Side-chain substitutions at a nanobody interface with a ParB/Sulfiredoxin domain-containing protein

The target was a ParB/Sulfiredoxin domain-containing protein from Candidatus Shapirobacteria, or possibly one domain of it: MTERMVKLDKNVIFPTGYPRKESSINVGRVTRLEDLSLWDIMVDDIDGLLFVFEGNHRVGRALELAEGQEIPLDVERVSFQRKAEILAFQDKMANNGIRNYPDFIQRMQQLRKEK

The starting binder was a nanobody (VHH): QVQLVESGGGSVQAGGSLRLSCAASGNSASTYVAGWFRQAPGKEREGVAALSYRRGTTYYADSVKGRFTVSLDNAKNTVYLQMNSLKPEDTALYYCAAITALPGADRRHEWVIWYWGQGTQVTVSA

Modelled complex:
């Protein structure tokens, strides 16, 4: 893992998890990027695209708050086997309506409003 | 349980073509990706190509890009690897692989199950 400053860009960074209600509410309480805990956010680099391994909700919130700014991420280049696993999970998520961070964020917003 | 059976291997001269097939049987409803790996004698197994079932997204090893094409026939539950412009360094035992998910898994690192075929030999002579 190598820490890098990475621009928050919804066309480059992709989620690899489903939004969860409690996590969506928790990150929603943070209203400024500098107040968001960015510790140990980990991403996999596949040909310049970044797939979040750990920190899906925090990255989603960071994109809501300050797209275009840079944040520290632990970036890892991955094996072919790991790439195939990421493809599999992306296909699973897309089957359930989550293809990218705009979809992920929209679902987080919905979950925050549910009773 | 998914069972995978490869076929289509054989011997060919450099510059030739082969098409490998991987027939899947069993409970394949939860399969999301199929792929091809290969292993030459004395070398580590390496990934060759992968394809997502629903999105059709493909990924190829750099050494085969432009020469190999992975595809899926949903009606036959069969994954193919079309290998063109074969080189002697493509000689290897080729394995089909499938990735399934556990029901209810919400995070990528909690859900992966791999299934492997027995392999089919490809030999490319100069």
């Amino acid at each position: 893992m190598t820490e890098r400053m990475v621009k928050l860009d919804k066309n480059v960074i992709f989620p690899t998890g489903y939004p969860r209600k409690e996590s969506s509410i928790n990150v929603g309480r943070v209203t400024r990027l500098e107040d968001l805990s960015l510790w140990d956010i980990m991403v996999d680099d596949i040909d310049g695209l970044l797939f979040v391994f750990e920190g899906n909700h925090r990255v989603g919130r960071a994109l809501e708050l300050a797209e275009g700014q840079e944040i520290p991420l632990d970036v890892e280049r991955v094996s072919f086997q790991r790439k195939a696993e990421i493809l599999a999970f992306q296909d699973k998520m897309a089957n359930n309506g989550i293809r990218n961070y705009p979809d992920f964020i929209q679902r987080m917003q919905q979950l925050r409003k549910e009773k | 349980q998914v069972q995978l059976v490869e076929s289509g291997g054989g011997s060919v001269q450099a510059g030739g073509s082969l098409r490998l097939s991987c027939a899947a049987s069993g409970n394949s409803a939860s399969t999301y990706v199929a792929g091809w790996f290969r292993q030459a004698p004395g070398k580590e197994r390496e990934g060759v190509a992968a394809l997502s079932y629903r999105r059709g997204t493909t990924y190829y090893a750099d050494s085969v890009k432009g020469r190999f094409t992975v595809s899926l026939d949903n009606a036959k539950n069969t994954v193919y690897l079309q290998m063109n412009s074969l080189k002697p360094e493509d000689t290897a035992l080729y394995y089909c692989a499938a990735i399934t998910a556990l029901p209810g898994a919400d995070r990528r690192h909690e859900w992966v199950i791999w299934y492997w075929g027995q392999g089919t030999q490809v030999t490319v002579s100069a």

The site centred on a helical stretch of the target from F80 to N95. Along it, F80, A84, L87, A88 and F89 offered nonpolar surface among the charged K83, E85, D91 and K92. Residues are numbered sequentially along each chain, not by an antibody scheme. Every statement about binding traces back to a prediction, with structures and outcomes alike computed rather than measured. Each mutant was made from, and compared with, the best design so far, called the parent sequence.

The first mutant combined R54S in CDR2 with W111F in CDR3, and the modelled interaction was about as strong as before. Serine kept the backbone hydrogen bond to target D91 and added another, but gave up the arginine's packing on D91 and N95. The smaller phenylalanine lost the tryptophan's hold on target A88 and F89. Neither substitution was kept.

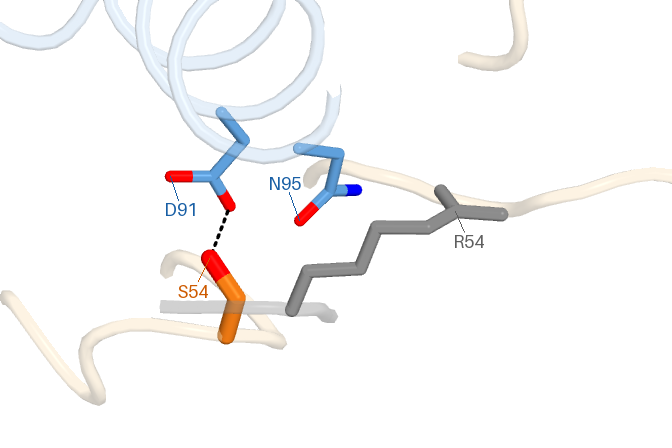
R54S is shown near target D91 and N95, with the old side chain in gray, the new one in orange and target residues in blue. Each close-up shows one of several predicted models, with close polar atoms joined by dashes; the text counts only contacts that most of the models share.

The CDR3 substitutions D106V, R108Y and W111N left the modelled interaction essentially unchanged. Valine only grazed target Y18 and its surroundings. Tyrosine lay on target T16, F53, I86 and F89 as arginine had, with a hydrogen bond to D44 replacing the salt bridge, while asparagine made no lasting contact. Binder W111 had now been replaced twice without evident cost, suggesting that its packing contributed little.

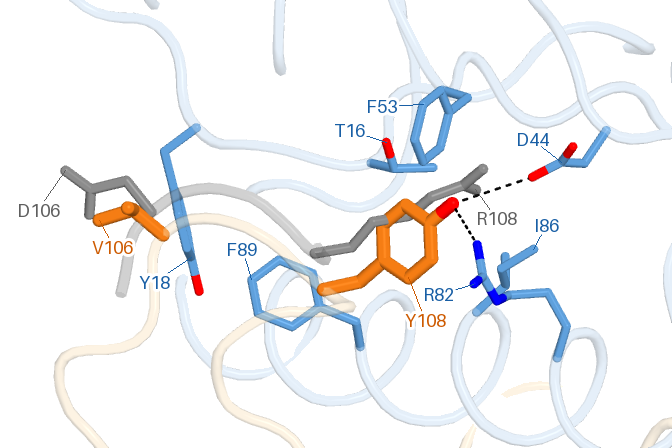
R108Y and D106V are shown with target T16, Y18, D44, F53, R82, I86 and F89.

V112I, alone in CDR3, made no appreciable difference to the modelled interaction. Valine had rested against target E85, whereas the larger isoleucine only brushed E85 and F89, and binder W111 lost its contact with target A88. The parent sequence was retained.

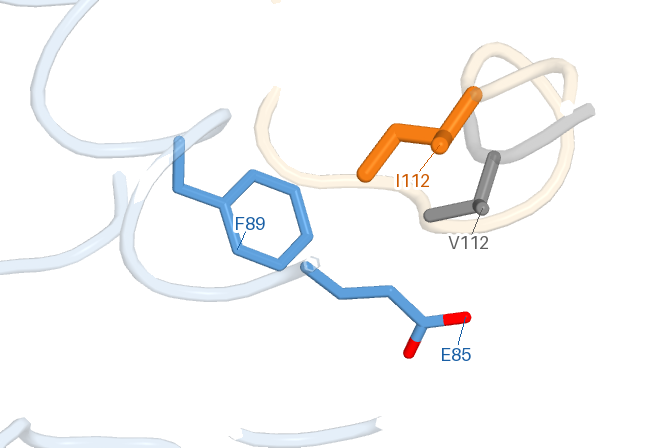
V112I is shown beside target E85 and F89.

With Y53F in CDR2 and R108Y in CDR3, the modelled interaction became weaker. In the parent sequence, binder Y53 had only skimmed target D91, while R108 had packed on a largely nonpolar patch and paired with target D44. The mutant could not be placed reliably on the target, so no new contacts explained the loss. Since R108Y had been tolerated in other company, Y53F or the particular combination may have been responsible. Both were discarded.

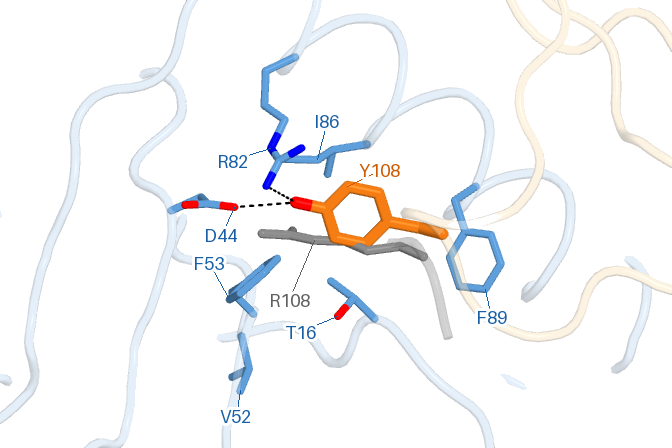
R108Y is shown with target T16, D44, V52, F53, R82, I86 and F89.

A mutant carrying R55N and Y59N in CDR2 and W111F in CDR3 held the modelled interaction level. Binder N55 lost the arginine's contacts with target D91 and A94, and F111 again found no stable partner. Binder N59 still touched target K83, but lacked the tyrosine's hydrogen bond to it and its packing on F80. A new hydrogen bond from binder S52 to target D91 may have compensated in part, though the contacts did not fully explain this tolerance. The parent sequence stood.

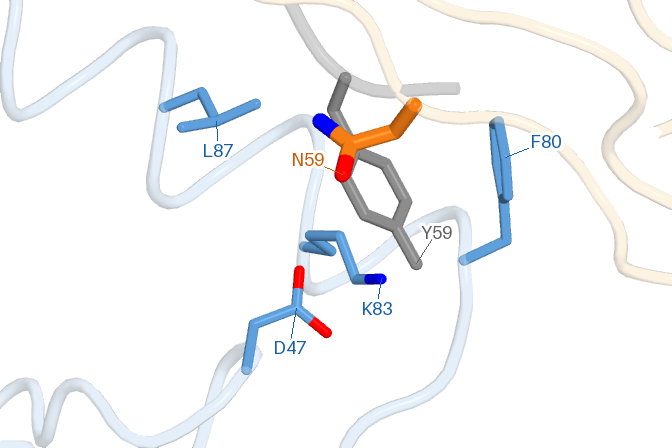
Y59N is shown among target D47, F80, K83 and L87.

The CDR3 substitution A101I made the modelled interaction stronger. Alanine had reached only target K92, whereas isoleucine packed against A88, F89 and K92. Its branched hydrocarbon probably covered nonpolar surface on successive helical turns that a methyl group could not. Nearby, binder E110 gained a salt bridge to target K92, V112 reached target F89, and R108 switched its salt bridge from target D44 to E54. As the only change, A101I could be credited with the gain, and it entered the parent sequence.

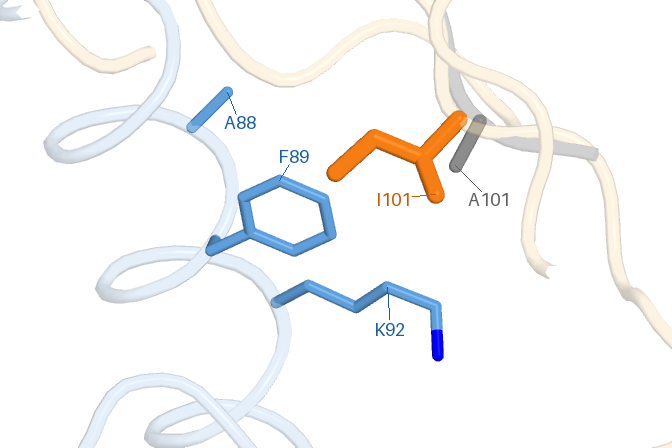
A101I is shown against target A88, F89 and K92.

When S52K, T57V and Y59F were made together in CDR2, the modelled interaction stayed much the same. Lysine formed a salt bridge with target D91 and lay against L87, while binder V57 and V33 lost contact with L87 and R54 lost its polar bonds to D91. Phenylalanine gave up the hydrogen bond to target K83 but packed across F80, K83, A84 and L87. Gains and losses apparently cancelled, and the mutant was set aside.

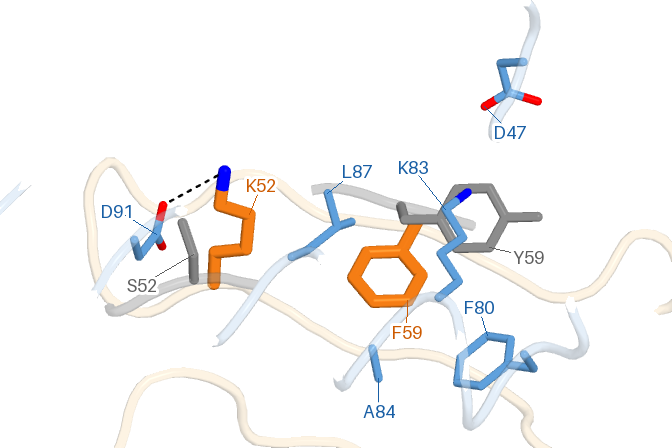
Y59F and S52K are shown with target D47, F80, K83, A84, L87 and D91.

Pairing S52R in CDR2 with H109M in CDR3 strengthened the modelled interaction. Where serine had simply rested against target D91, arginine formed a salt bridge with it and packed along L87, suiting a spot where an acid adjoined a hydrophobic residue. Methionine settled on target I86 and F89, whereas histidine had held no stable contact in the parent sequence. Binder R54 also exchanged its polar bonds to target D91 for a hydrogen bond to N95. Either substitution could have supplied the gain, and both were carried forward.

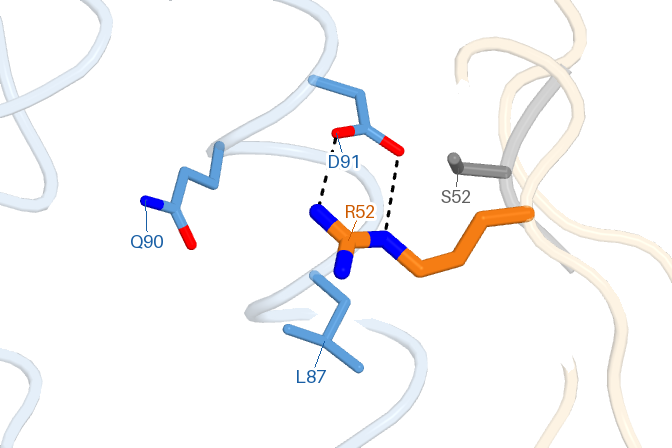
S52R is shown near target L87, Q90 and D91.

Y32L in CDR1, R52K in CDR2 and A105G in CDR3 together left the modelled interaction far weaker. In the parent sequence, the Y32 ring had covered target A88, D91 and K92, R52 had paired with target D91, and A105 had made a backbone hydrogen bond to target K92. No dependable arrangement emerged for the mutant, which was rejected. Because lysine preserved the charge and had reached D91 earlier, loss of the aromatic ring or a loop loosened by glycine seemed likelier causes, but neither was isolated.

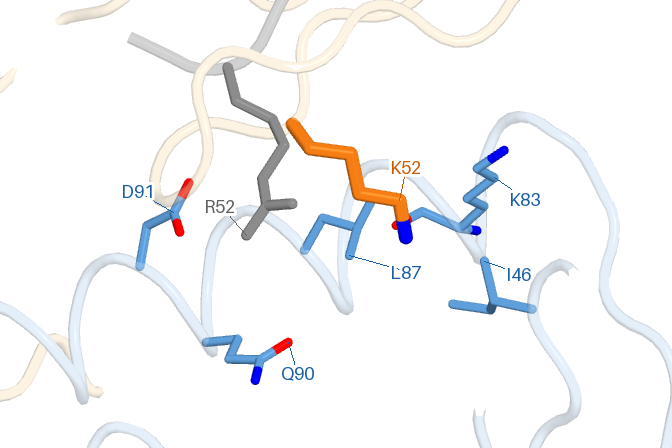
R52K is shown near target I46, K83, L87, Q90 and D91, with the mutant laid onto the pose of the parent sequence.

V112I was then made in the updated parent sequence, and the modelled interaction hardly moved. Both side chains packed against target E85 alone, so the added carbon found no new partner. Valine was retained.

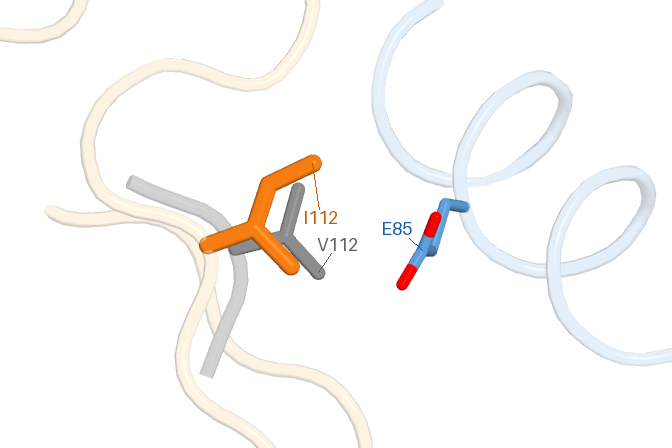
V112I is shown next to target E85.

A29S and T31I in CDR1, together with P103D in CDR3, produced a stronger modelled interaction. Neither CDR1 position touched the target consistently before or after. Proline had not done so either, but aspartate formed a salt bridge with target K92. This charge pair was the most plausible source of the gain, although indirect effects of the other substitutions could not be excluded. Binder Y59 also gained a hydrogen bond to the backbone of target F80, while R54 released target A94 and N95. All three substitutions joined the parent sequence.

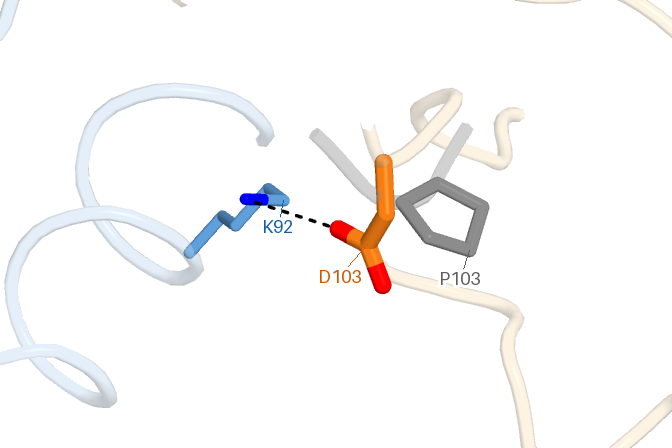
P103D is shown with target K92.

After L102P, R107V and R108E were introduced into CDR3, the modelled interaction was neither clearly stronger nor weaker. None of the replaced residues was firmly engaged with the target at this stage. Proline grazed target K92, valine brushed Y18 and F89, and glutamate formed a salt bridge with target R20. A new charge pair away from the central helix thus brought no net benefit in this combination, and the mutant was not adopted.

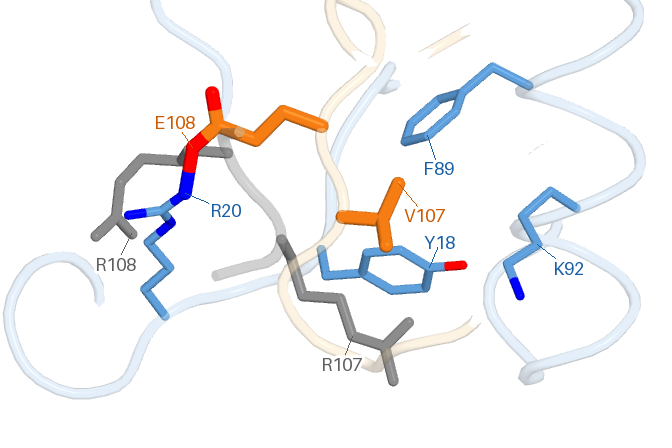
R108E and R107V are shown with target Y18, R20, F89 and K92.

V112I recurred, now alongside binder D103, and the modelled interaction remained about the same. Isoleucine again merely reproduced the packing of valine on target E85, and the parent sequence was unchanged.

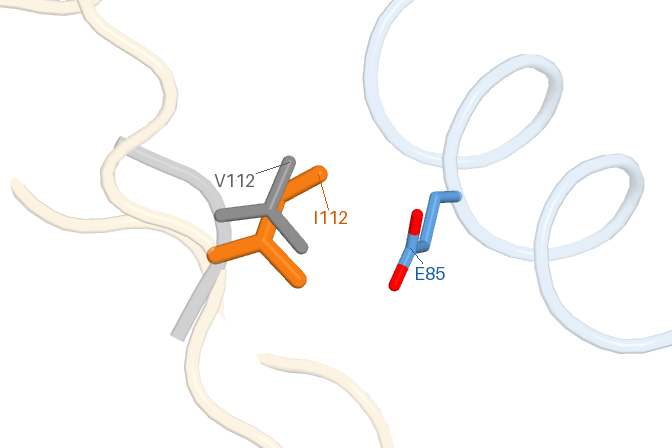
V112I is shown alongside target E85.

Combining Y53V in CDR2 with V112I had little effect on the modelled interaction. Neither tyrosine nor valine at binder position 53 held a lasting contact, and I112 stayed on target E85. Packing on target D91 passed from binder R54 to R55, suggesting that these neighbours could share that role. Neither substitution was kept.

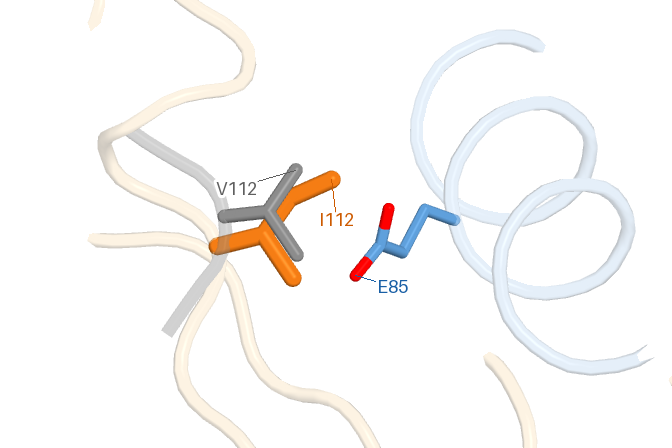
V112I is shown with target E85.

The mutant bearing Y32V in CDR1 with R54L and Y59L in CDR2 showed a much weaker modelled interaction. Valine kept contact with target A88 but not D91 or K92. Binder L59 still met target F80 and K83, but lost the tyrosine's packing on A84 and L87 and its hydrogen bonds to the backbone of F80 and A84. Binder L54 remained on target D91, while W114 lost target A84. Shrinking the two tyrosines probably uncovered much of the helix. Y32 was the stronger suspect, having been replaced in both severe losses, whereas Y59 had tolerated substitution in earlier parent sequences.

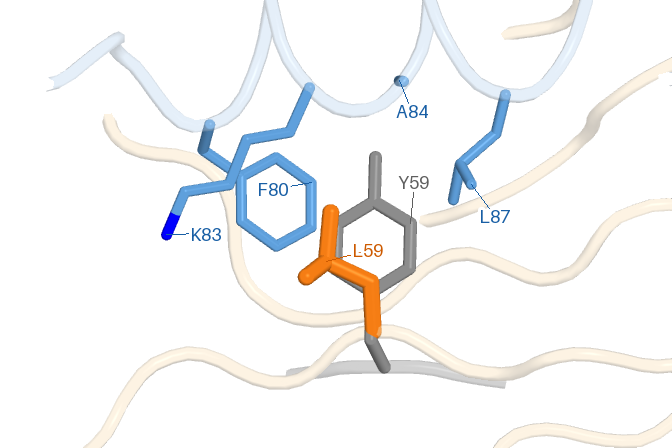
Y59L is shown against target F80, K83, A84 and L87.

The best design overall carried A29S, T31I, S52R, A101I, P103D and H109M. Its interface was predicted with confidence, and its modelled interaction was far stronger than that of the starting nanobody. Its sequence was: QVQLVESGGGSVQAGGSLRLSCAASGNSSSIYVAGWFRQAPGKEREGVAALRYRRGTTYYADSVKGRFTVSLDNAKNTVYLQMNSLKPEDTALYYCAAITILDGADRRMEWVIWYWGQGTQVTVSA

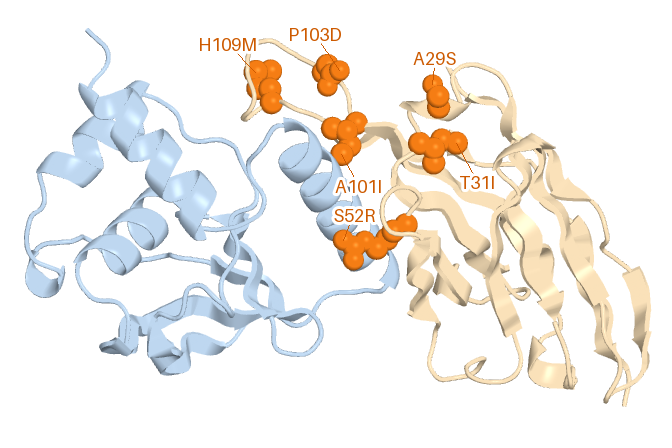
The whole final complex is shown with the target in pale blue, the binder in pale orange and the side chains that differ from the start as orange spheres.

Taken together, the predictions favored a binder that covered the nonpolar face of the target helix and complemented the charges at one end. The clearest preference was for a larger hydrophobic side chain, isoleucine, at binder position 101, over target A88, F89 and K92. Arginine at 52 facing target D91 and aspartate at 103 facing target K92 were also favored, although each arrived with other substitutions. Methionine at 109 accompanied a gain, but its contacts did not persist in the final model. The remaining interface rested largely on aromatic and aliphatic residues: binder Y32 over target A88, D91 and K92, binder F37, A50 and Y59 around target F80, and binder I99 and W114 over target A84 and E85. Of these, only Y32 and Y59 were varied.

The predictions argued against smaller aliphatic side chains at binder position 32 and, less clearly, at 59, and against combining Y53F with R108Y. They offered no reward for enlarging V112 to isoleucine or for the substitutions tried at 106 to 108 and 111. Added contacts were favored mainly where they engaged the central helix and left its aromatic cover intact.